# Side-chain changes in a nanobody designed against a DUF4258 protein

The target was the DUF4258 domain-containing protein from Methanobrevibacter.

Target sequence (possibly a single domain): MTIRLDENNIIDFLHGCNKNQLRQTKHSNKRRKFRQILFDDICRLIIEESPINIEQEGSKKFDLTYDYNEEYNIYIVLAIKDKFINIVTQYIINK

Starting nanobody, numbered sequentially: DVQLQASGGGSVQAGGSLRLSCVASQNPSDLLQVGWYRQVPGSQRERVALIFFGATFYAGSVEGRFTISRDNAKNSIYLQMNNLKPEDSAVYYCRAVANGAYWGQGTQVTVSS

Structure prediction before any mutation:
Amino acid sequence: MTIRLDENNIIDFLHGCNKNQLRQTKHSNKRRKFRQILFDDICRLIIEESPINIEQEGSKKFDLTYDYNEEYNIYIVLAIKDKFINIVTQYIINK
Amino acid sequence: DVQLQASGGGSVQAGGSLRLSCVASQNPSDLLQVGWYRQVPGSQRERVALIFFGATFYAGSVEGRFTISRDNAKNSIYLQMNNLKPEDSAVYYCRAVANGAYWGQGTQVTVSS
């Protein structure tokens, strides 16, 4: 039986990936819920940092919360499809 | 746990070729991710090539020159390195992801001009 992505292995999986596997879906202008976060910062968090919280929403869909700085966490929803890691949404969250 | 054993390193003149091999303790098709990394002393490990859901990805510096492949019947992952350059000199490591990350021991590649 093939090992599946889960909360125990998703971080090790992401840390092995290249930046060119990450795709950000276009998002309409986000009013008060979003702040513009540079794509490079999101990629660095996913590939190089460890989240402070992981929630699995499906076999290949994960909600990750990262400690970003003294004021903010960043919440990222990932969906892994075929060879790509899609950043479905991201939010800045006040601590 | 996944055991990985890398081999095939050595010394070669610029323009030459080497083939690295990594034998896994299980069929590579059952692993979530397999790949090759390299490290020059004093630097962080660099992602070189990986296989992920049947697709391959390469660092820009090696694309067109290196090829990652696997032979599932032999539990093996390969890195064919062609047209080698002095800047390819490094210790090369294979890595697999299953229920965690597992590393092979390094194999030294030295390319002289």

All structures and binding effects described here were predicted by computation, and none was measured.

## Gln33Asn + Asn99Ser

Here Gln33Asn + Asn99Ser was examined against the starting nanobody, the initial reference. In CDR1, Gln33 hydrogen-bonded to the backbone of target Phe13 and lay against Phe13 and Gly16, while Asn99 in CDR3 only grazed target Ile3, Asn8 and Asn9. Predicted binding was diminished. The mutant could not be placed reliably; shortening residue 33 may have cost it reach, but the two changes were not separable.

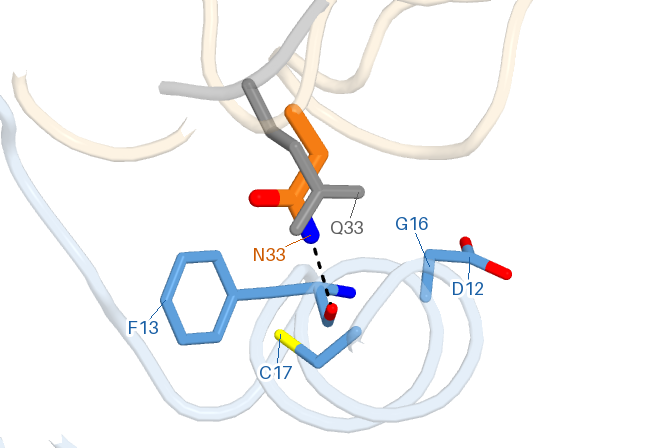
Gln33Asn near target Asp12, Phe13, Gly16 and Cys17, with the old side chain gray, the new one orange and target residues blue. In every panel, a dashed line is a polar contact in that particular model; only those that persist from model to model count as bonds in the text.

## Arg95Lys

Arg95 in CDR3 hydrogen-bonded to the backbone of Asp12, in a target helix. As a result of Arg95Lys, predicted affinity decreased. No dependable complex emerged. Lysine retains the charge but is shorter and lacks the flat guanidinium group, suggesting that geometry mattered.

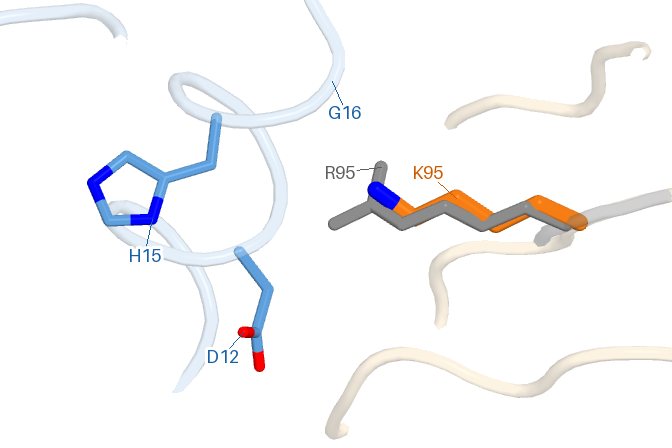
Arg95Lys with target Asp12, His15 and Gly16.

## Phe52Met

Phe52 in CDR2 rested on target Phe13, Gln21 and Lys83. For this binder, Phe52Met greatly helped predicted binding, and the mutant became the reference. Met52 kept Phe13 and Lys83 and exchanged Gln21 for Cys17. A flexible hydrophobic chain probably fitted among these residues better than a rigid ring.

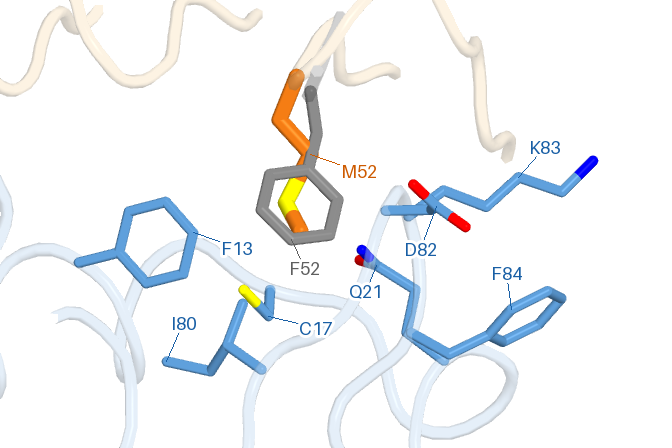
Phe52Met amid target Phe13, Cys17, Gln21, Lys83 and their neighbors.

## Arg95Ser

Arg95Ser was examined next, again replacing the hydrogen-bond donor to the backbone of target Asp12. Modelled binding was sharply diminished, and the mutant's position was uncertain. Serine was presumably too short to span the gap.

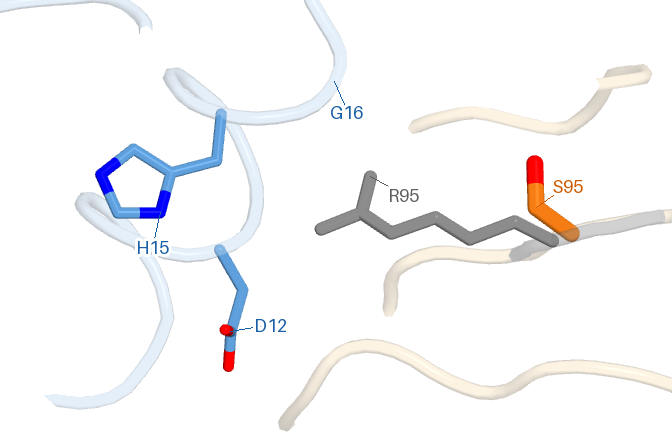
Arg95Ser, overlaid on the reference pose, with target Asp12, His15 and Gly16.

## Asn99His + Ala101Lys

Asn99 lay at the fringe of target Ile3, Asn8 and Asn9, and Ala101 in CDR3 touched target Asp12 and bonded to it through its own backbone. With Asn99His + Ala101Lys, predicted affinity roughly held, and the reference was kept. His99 settled against Ile3, and Lys101 preserved both Asp12 interactions. A main-chain bond can survive a side-chain replacement, which may explain the tolerance.

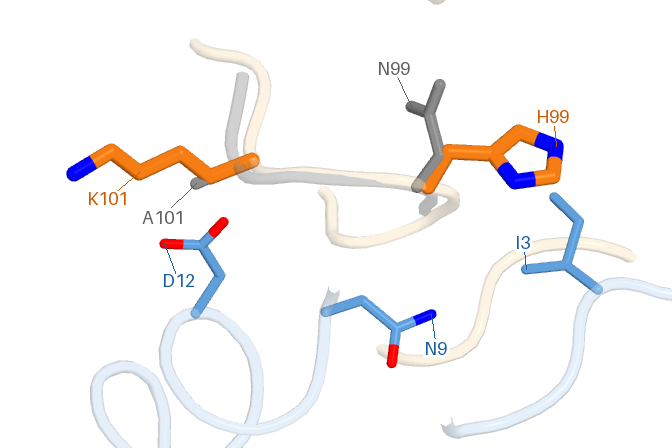
Asn99His + Ala101Lys with target Ile3, Asn9 and Asp12.

## Gln33Leu + Leu50Gln

Gln33 contacted target Phe13 and Gly16, and Leu50 in CDR2 covered target Cys17. For this binder, Gln33Leu + Leu50Gln severely hindered predicted binding. No trustworthy arrangement was found. Leucine cannot make the side-chain hydrogen bond of Gln33, and glutamine put a polar group at a nonpolar contact; either could have been responsible.

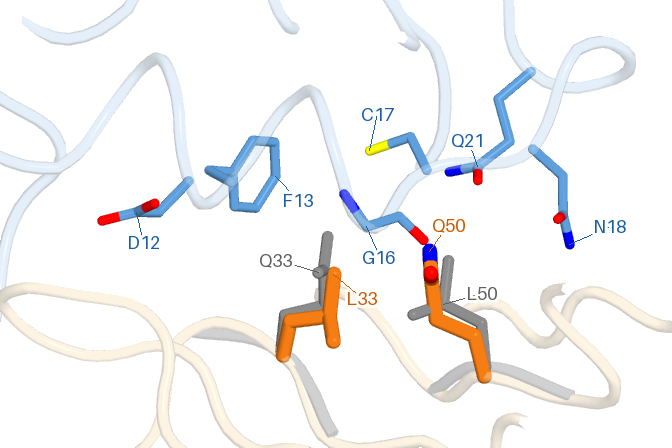
Gln33Leu + Leu50Gln, superposed on the reference pose, near target Phe13, Gly16 and Cys17.

## Arg95Tyr

Here Arg95Tyr was examined, placing a ring where arginine had bonded to the backbone of target Asp12. Computed binding was greatly diminished, with no well-defined complex. Together with lysine and serine, tyrosine suggested that neither charge, a hydroxyl nor bulk could replace the long guanidinium-tipped donor.

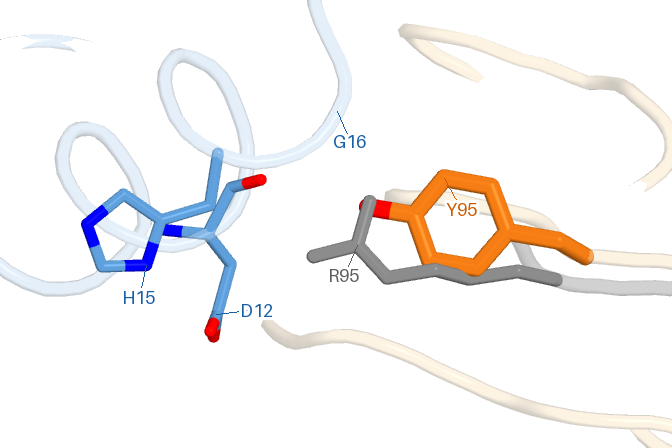
Arg95Tyr beside target Asp12, His15 and Gly16.

## Phe53Asn + Gly100Tyr

Phe53 in CDR2 lay against target Phe13, Ile80 and Asp82, while Gly100 in CDR3 skirted target Asn9 and Asp12. As a result of Phe53Asn + Gly100Tyr, expected affinity decreased. Asn53 gained a hydrogen bond to the Asp82 backbone but left Phe13 and Ile80, Tyr100 only brushed Asp12, and binder Leu32 lost target Arg4. The new bond may not have repaid the lost hydrophobic contact, although Tyr100 could also have contributed.

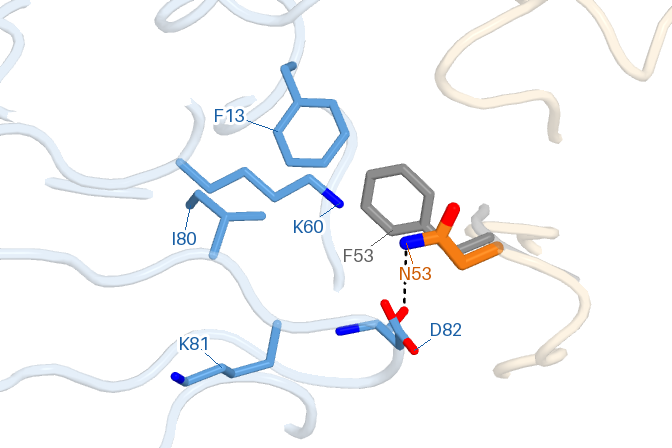
Phe53Asn with target Phe13, Lys60, Ile80, Lys81 and Asp82.

## Leu32Ile + Leu50Val

Leu32 in CDR1 nestled against target Ile3, Arg4, Leu5 and Phe13, and Leu50 against target Cys17. For this binder, Leu32Ile + Leu50Val was about neutral for predicted binding and was not carried forward. Ile32 traded Arg4 for Asn9, and Val50 left Cys17 and merely grazed target Gly16. Binder Arg47 gained Gly16 but lost its bond to the backbone of target Ile47, and binder Met52 lost target Lys83. Keeping both side chains aliphatic probably made these shifts tolerable.

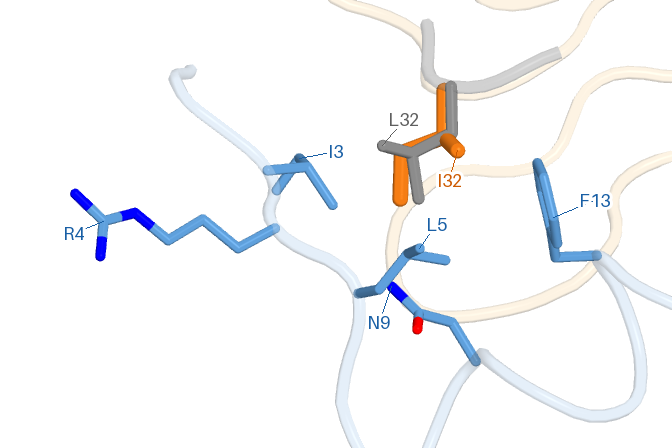
Leu32Ile with target Ile3, Arg4, Leu5, Asn9 and Phe13.

## Leu50Arg

Leu50Arg was then examined at the contact with target Cys17. Predicted binding was strongly diminished, and the nanobody had no reliable placement. Since valine had been tolerated in a double mutant, a long, charged chain probably suited this small nonpolar site poorly.

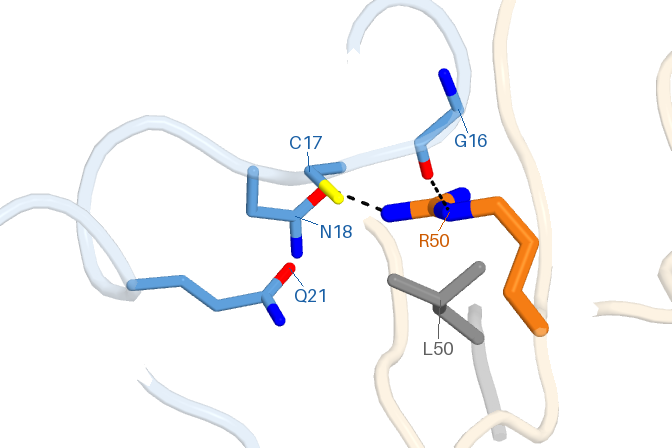
Leu50Arg near target Gly16, Cys17, Asn18 and Gln21.

## Gln33Asn

Gln33 bonded to the backbone of target Phe13 and touched Phe13 and Gly16. As a result of Gln33Asn, now made alone on the Met52 reference, predicted affinity fell steeply. Asn33 kept its Phe13 interactions but no longer reached Gly16; binder Leu32 lost target Arg4, and binder Asp30 met target Met1. The hydrogen bond was apparently insufficient without the extra methylene of glutamine.

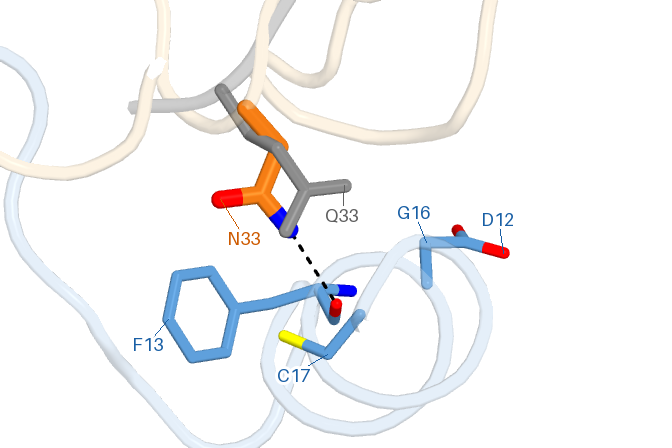
Gln33Asn with target Asp12, Phe13, Gly16 and Cys17.

## Val97Asp + Ala101Ser

Val97 in CDR3 sat on target Asp12 and Phe13, and Ala101 met Asp12 through contact and a backbone bond. For this binder, Val97Asp + Ala101Ser greatly hindered modelled binding. The mutant's pose was unresolved. A carboxylate beside acidic Asp12 and nonpolar Phe13 was a plausible cause, though it was not isolated from Ser101.

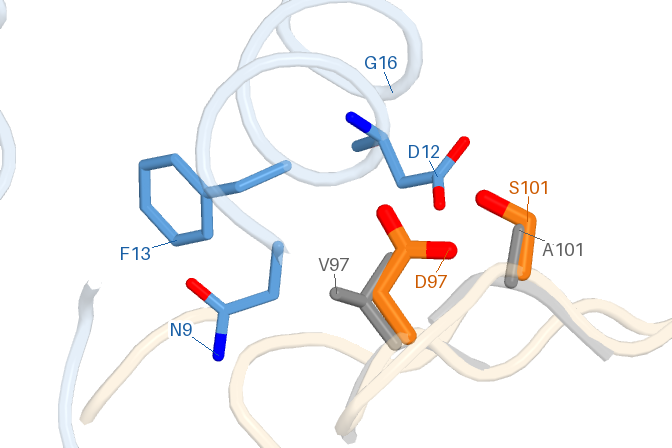
Val97Asp + Ala101Ser, laid onto the reference pose, with target Asn9, Asp12, Phe13 and Gly16.

## Leu32Asp + Gly100Ala

Here Leu32Asp + Gly100Ala was examined. Leu32 had covered target Ile3, Arg4, Leu5 and Phe13, and Gly100 had lightly touched target Asn9 and Asp12. Predicted binding was heavily diminished, and no credible complex was obtained. Burying a charge in a largely hydrophobic patch was probably costly, and losing glycine may also have strained CDR3.

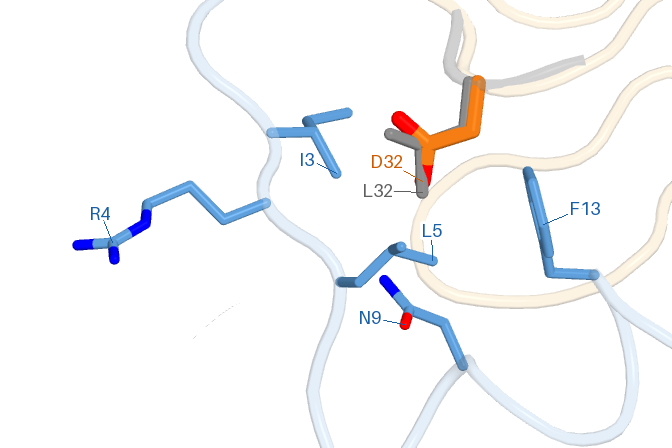
Leu32Asp, overlaid on the reference pose, with target Ile3, Arg4, Leu5, Asn9 and Phe13.

## Asn99Tyr + Ala101Arg

Asn99 made only glancing contact with target Ile3, Asn8 and Asn9, whereas Ala101 touched target Asp12 and made a backbone bond to it. As a result of Asn99Tyr + Ala101Arg, computed affinity decreased. Tyr99 leaned on Ile3, and Arg101 formed a salt bridge with Asp12 but lost the backbone bond. The neutral Lys101 double mutant had kept that bond, hinting that it was worth more than the ion pair, although residue 99 also differed.

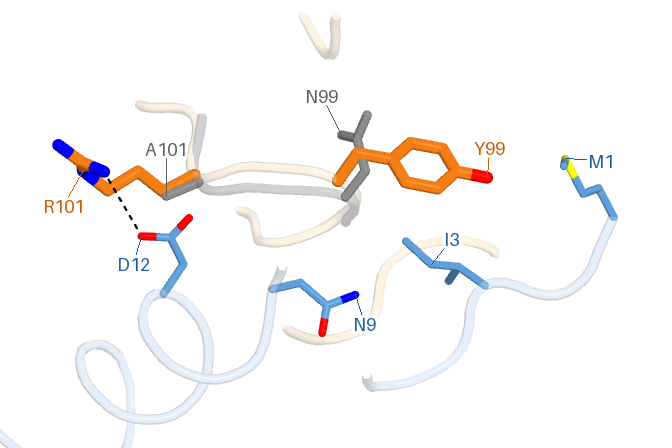
Asn99Tyr + Ala101Arg with target Met1, Ile3, Asn9 and Asp12.

## Leu32Gln + Ala55Gln

Leu32 occupied the patch formed by target Ile3, Arg4, Leu5 and Phe13, and Ala55 in CDR2 abutted target Lys83. For this binder, Leu32Gln + Ala55Gln markedly hindered predicted binding, leaving the pose in doubt. As with aspartate, polarity at position 32 was a likely liability, but crowding by Gln55 could not be excluded.

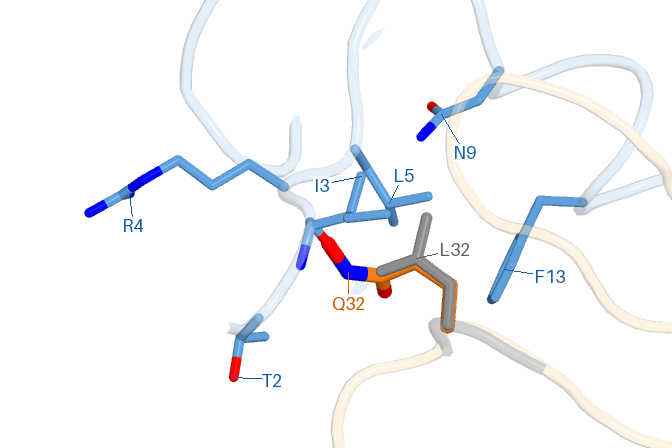
Leu32Gln near target Ile3, Arg4, Leu5 and Phe13.

## Ala55Ser + Ala98Ser

Ala55Ser + Ala98Ser was examined next. Ala55 touched target Lys83, and the backbone of Ala98 in CDR3 bonded to target Asn9. Predicted binding was enhanced, and the mutant became the reference. Both serines retained these interactions, and binder framework Arg47 gained a salt bridge with target Glu48. A small shift in pose may have helped, but the unchanged local contacts did not explain the gain, and neither serine could be credited alone.

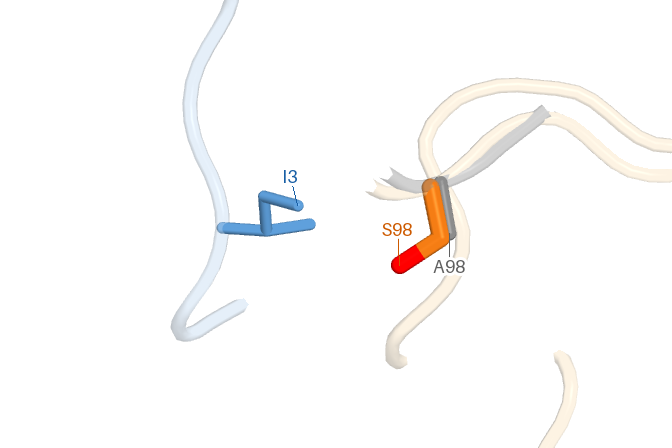
Ala98Ser with target Ile3.

## Gln33Asp + Phe57Asp

Gln33 still engaged target Phe13 and Gly16, and Phe57 in CDR2 lay on target Gln21 and Lys83. As a result of Gln33Asp + Phe57Asp, predicted affinity dropped sharply. The complex could not be modelled with confidence. Aspartate at 33 was shorter and lacked the amide donor, and at 57 it removed a broad ring surface; either loss could account for the result.

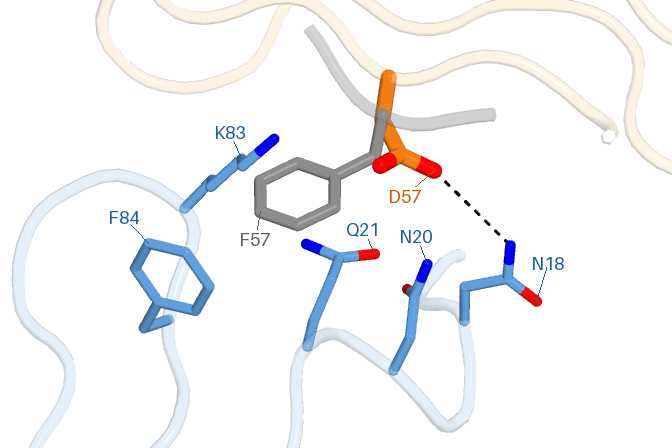
Phe57Asp with target Asn18, Asn20, Gln21, Lys83 and Phe84.

## Final design and what the target favored

The best design carried Phe52Met + Ala55Ser + Ala98Ser. It was predicted to bind far better than the starting nanobody, with moderate confidence in the interface.

Final sequence: DVQLQASGGGSVQAGGSLRLSCVASQNPSDLLQVGWYRQVPGSQRERVALIMFGSTFYAGSVEGRFTISRDNAKNSIYLQMNNLKPEDSAVYYCRAVSNGAYWGQGTQVTVSS

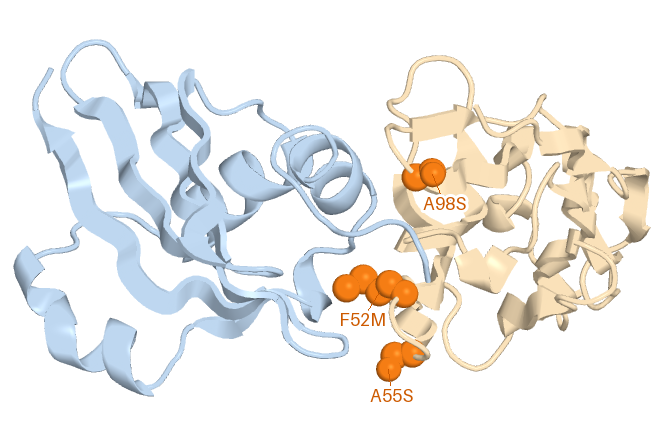
The final complex, with the target pale blue, the binder pale orange and side chains differing from the start as orange spheres.

The predictions favored hydrophobic cover around target Phe13: leucine or isoleucine at binder position 32, methionine rather than phenylalanine at 52 and, less certainly, retention of Phe53 and Val97. Position 50, near target Cys17, suited a modest aliphatic residue. Near target Lys83, the best design had a small residue at 55 and a ring at 57, neither tested alone.

They also favored long donors reaching the backbone of the target helix, namely Gln33 to Phe13 and Arg95 to Asp12. Framework Tyr37 and Arg47, which were never varied, added bonds to the target backbone at His15 to Cys17, while the binder backbone at 98 and 101 held target Asn9 and Asp12.

The changes to avoid, by these predictions, were replacing Gln33 or Arg95, even conservatively, and putting polar or charged groups at 32, 50 or 97, although the evidence for 32 and 97 came from double mutants. A new hydrogen bond or salt bridge gave no net predicted benefit in the mutants where it displaced the same residue's existing packing or backbone bond.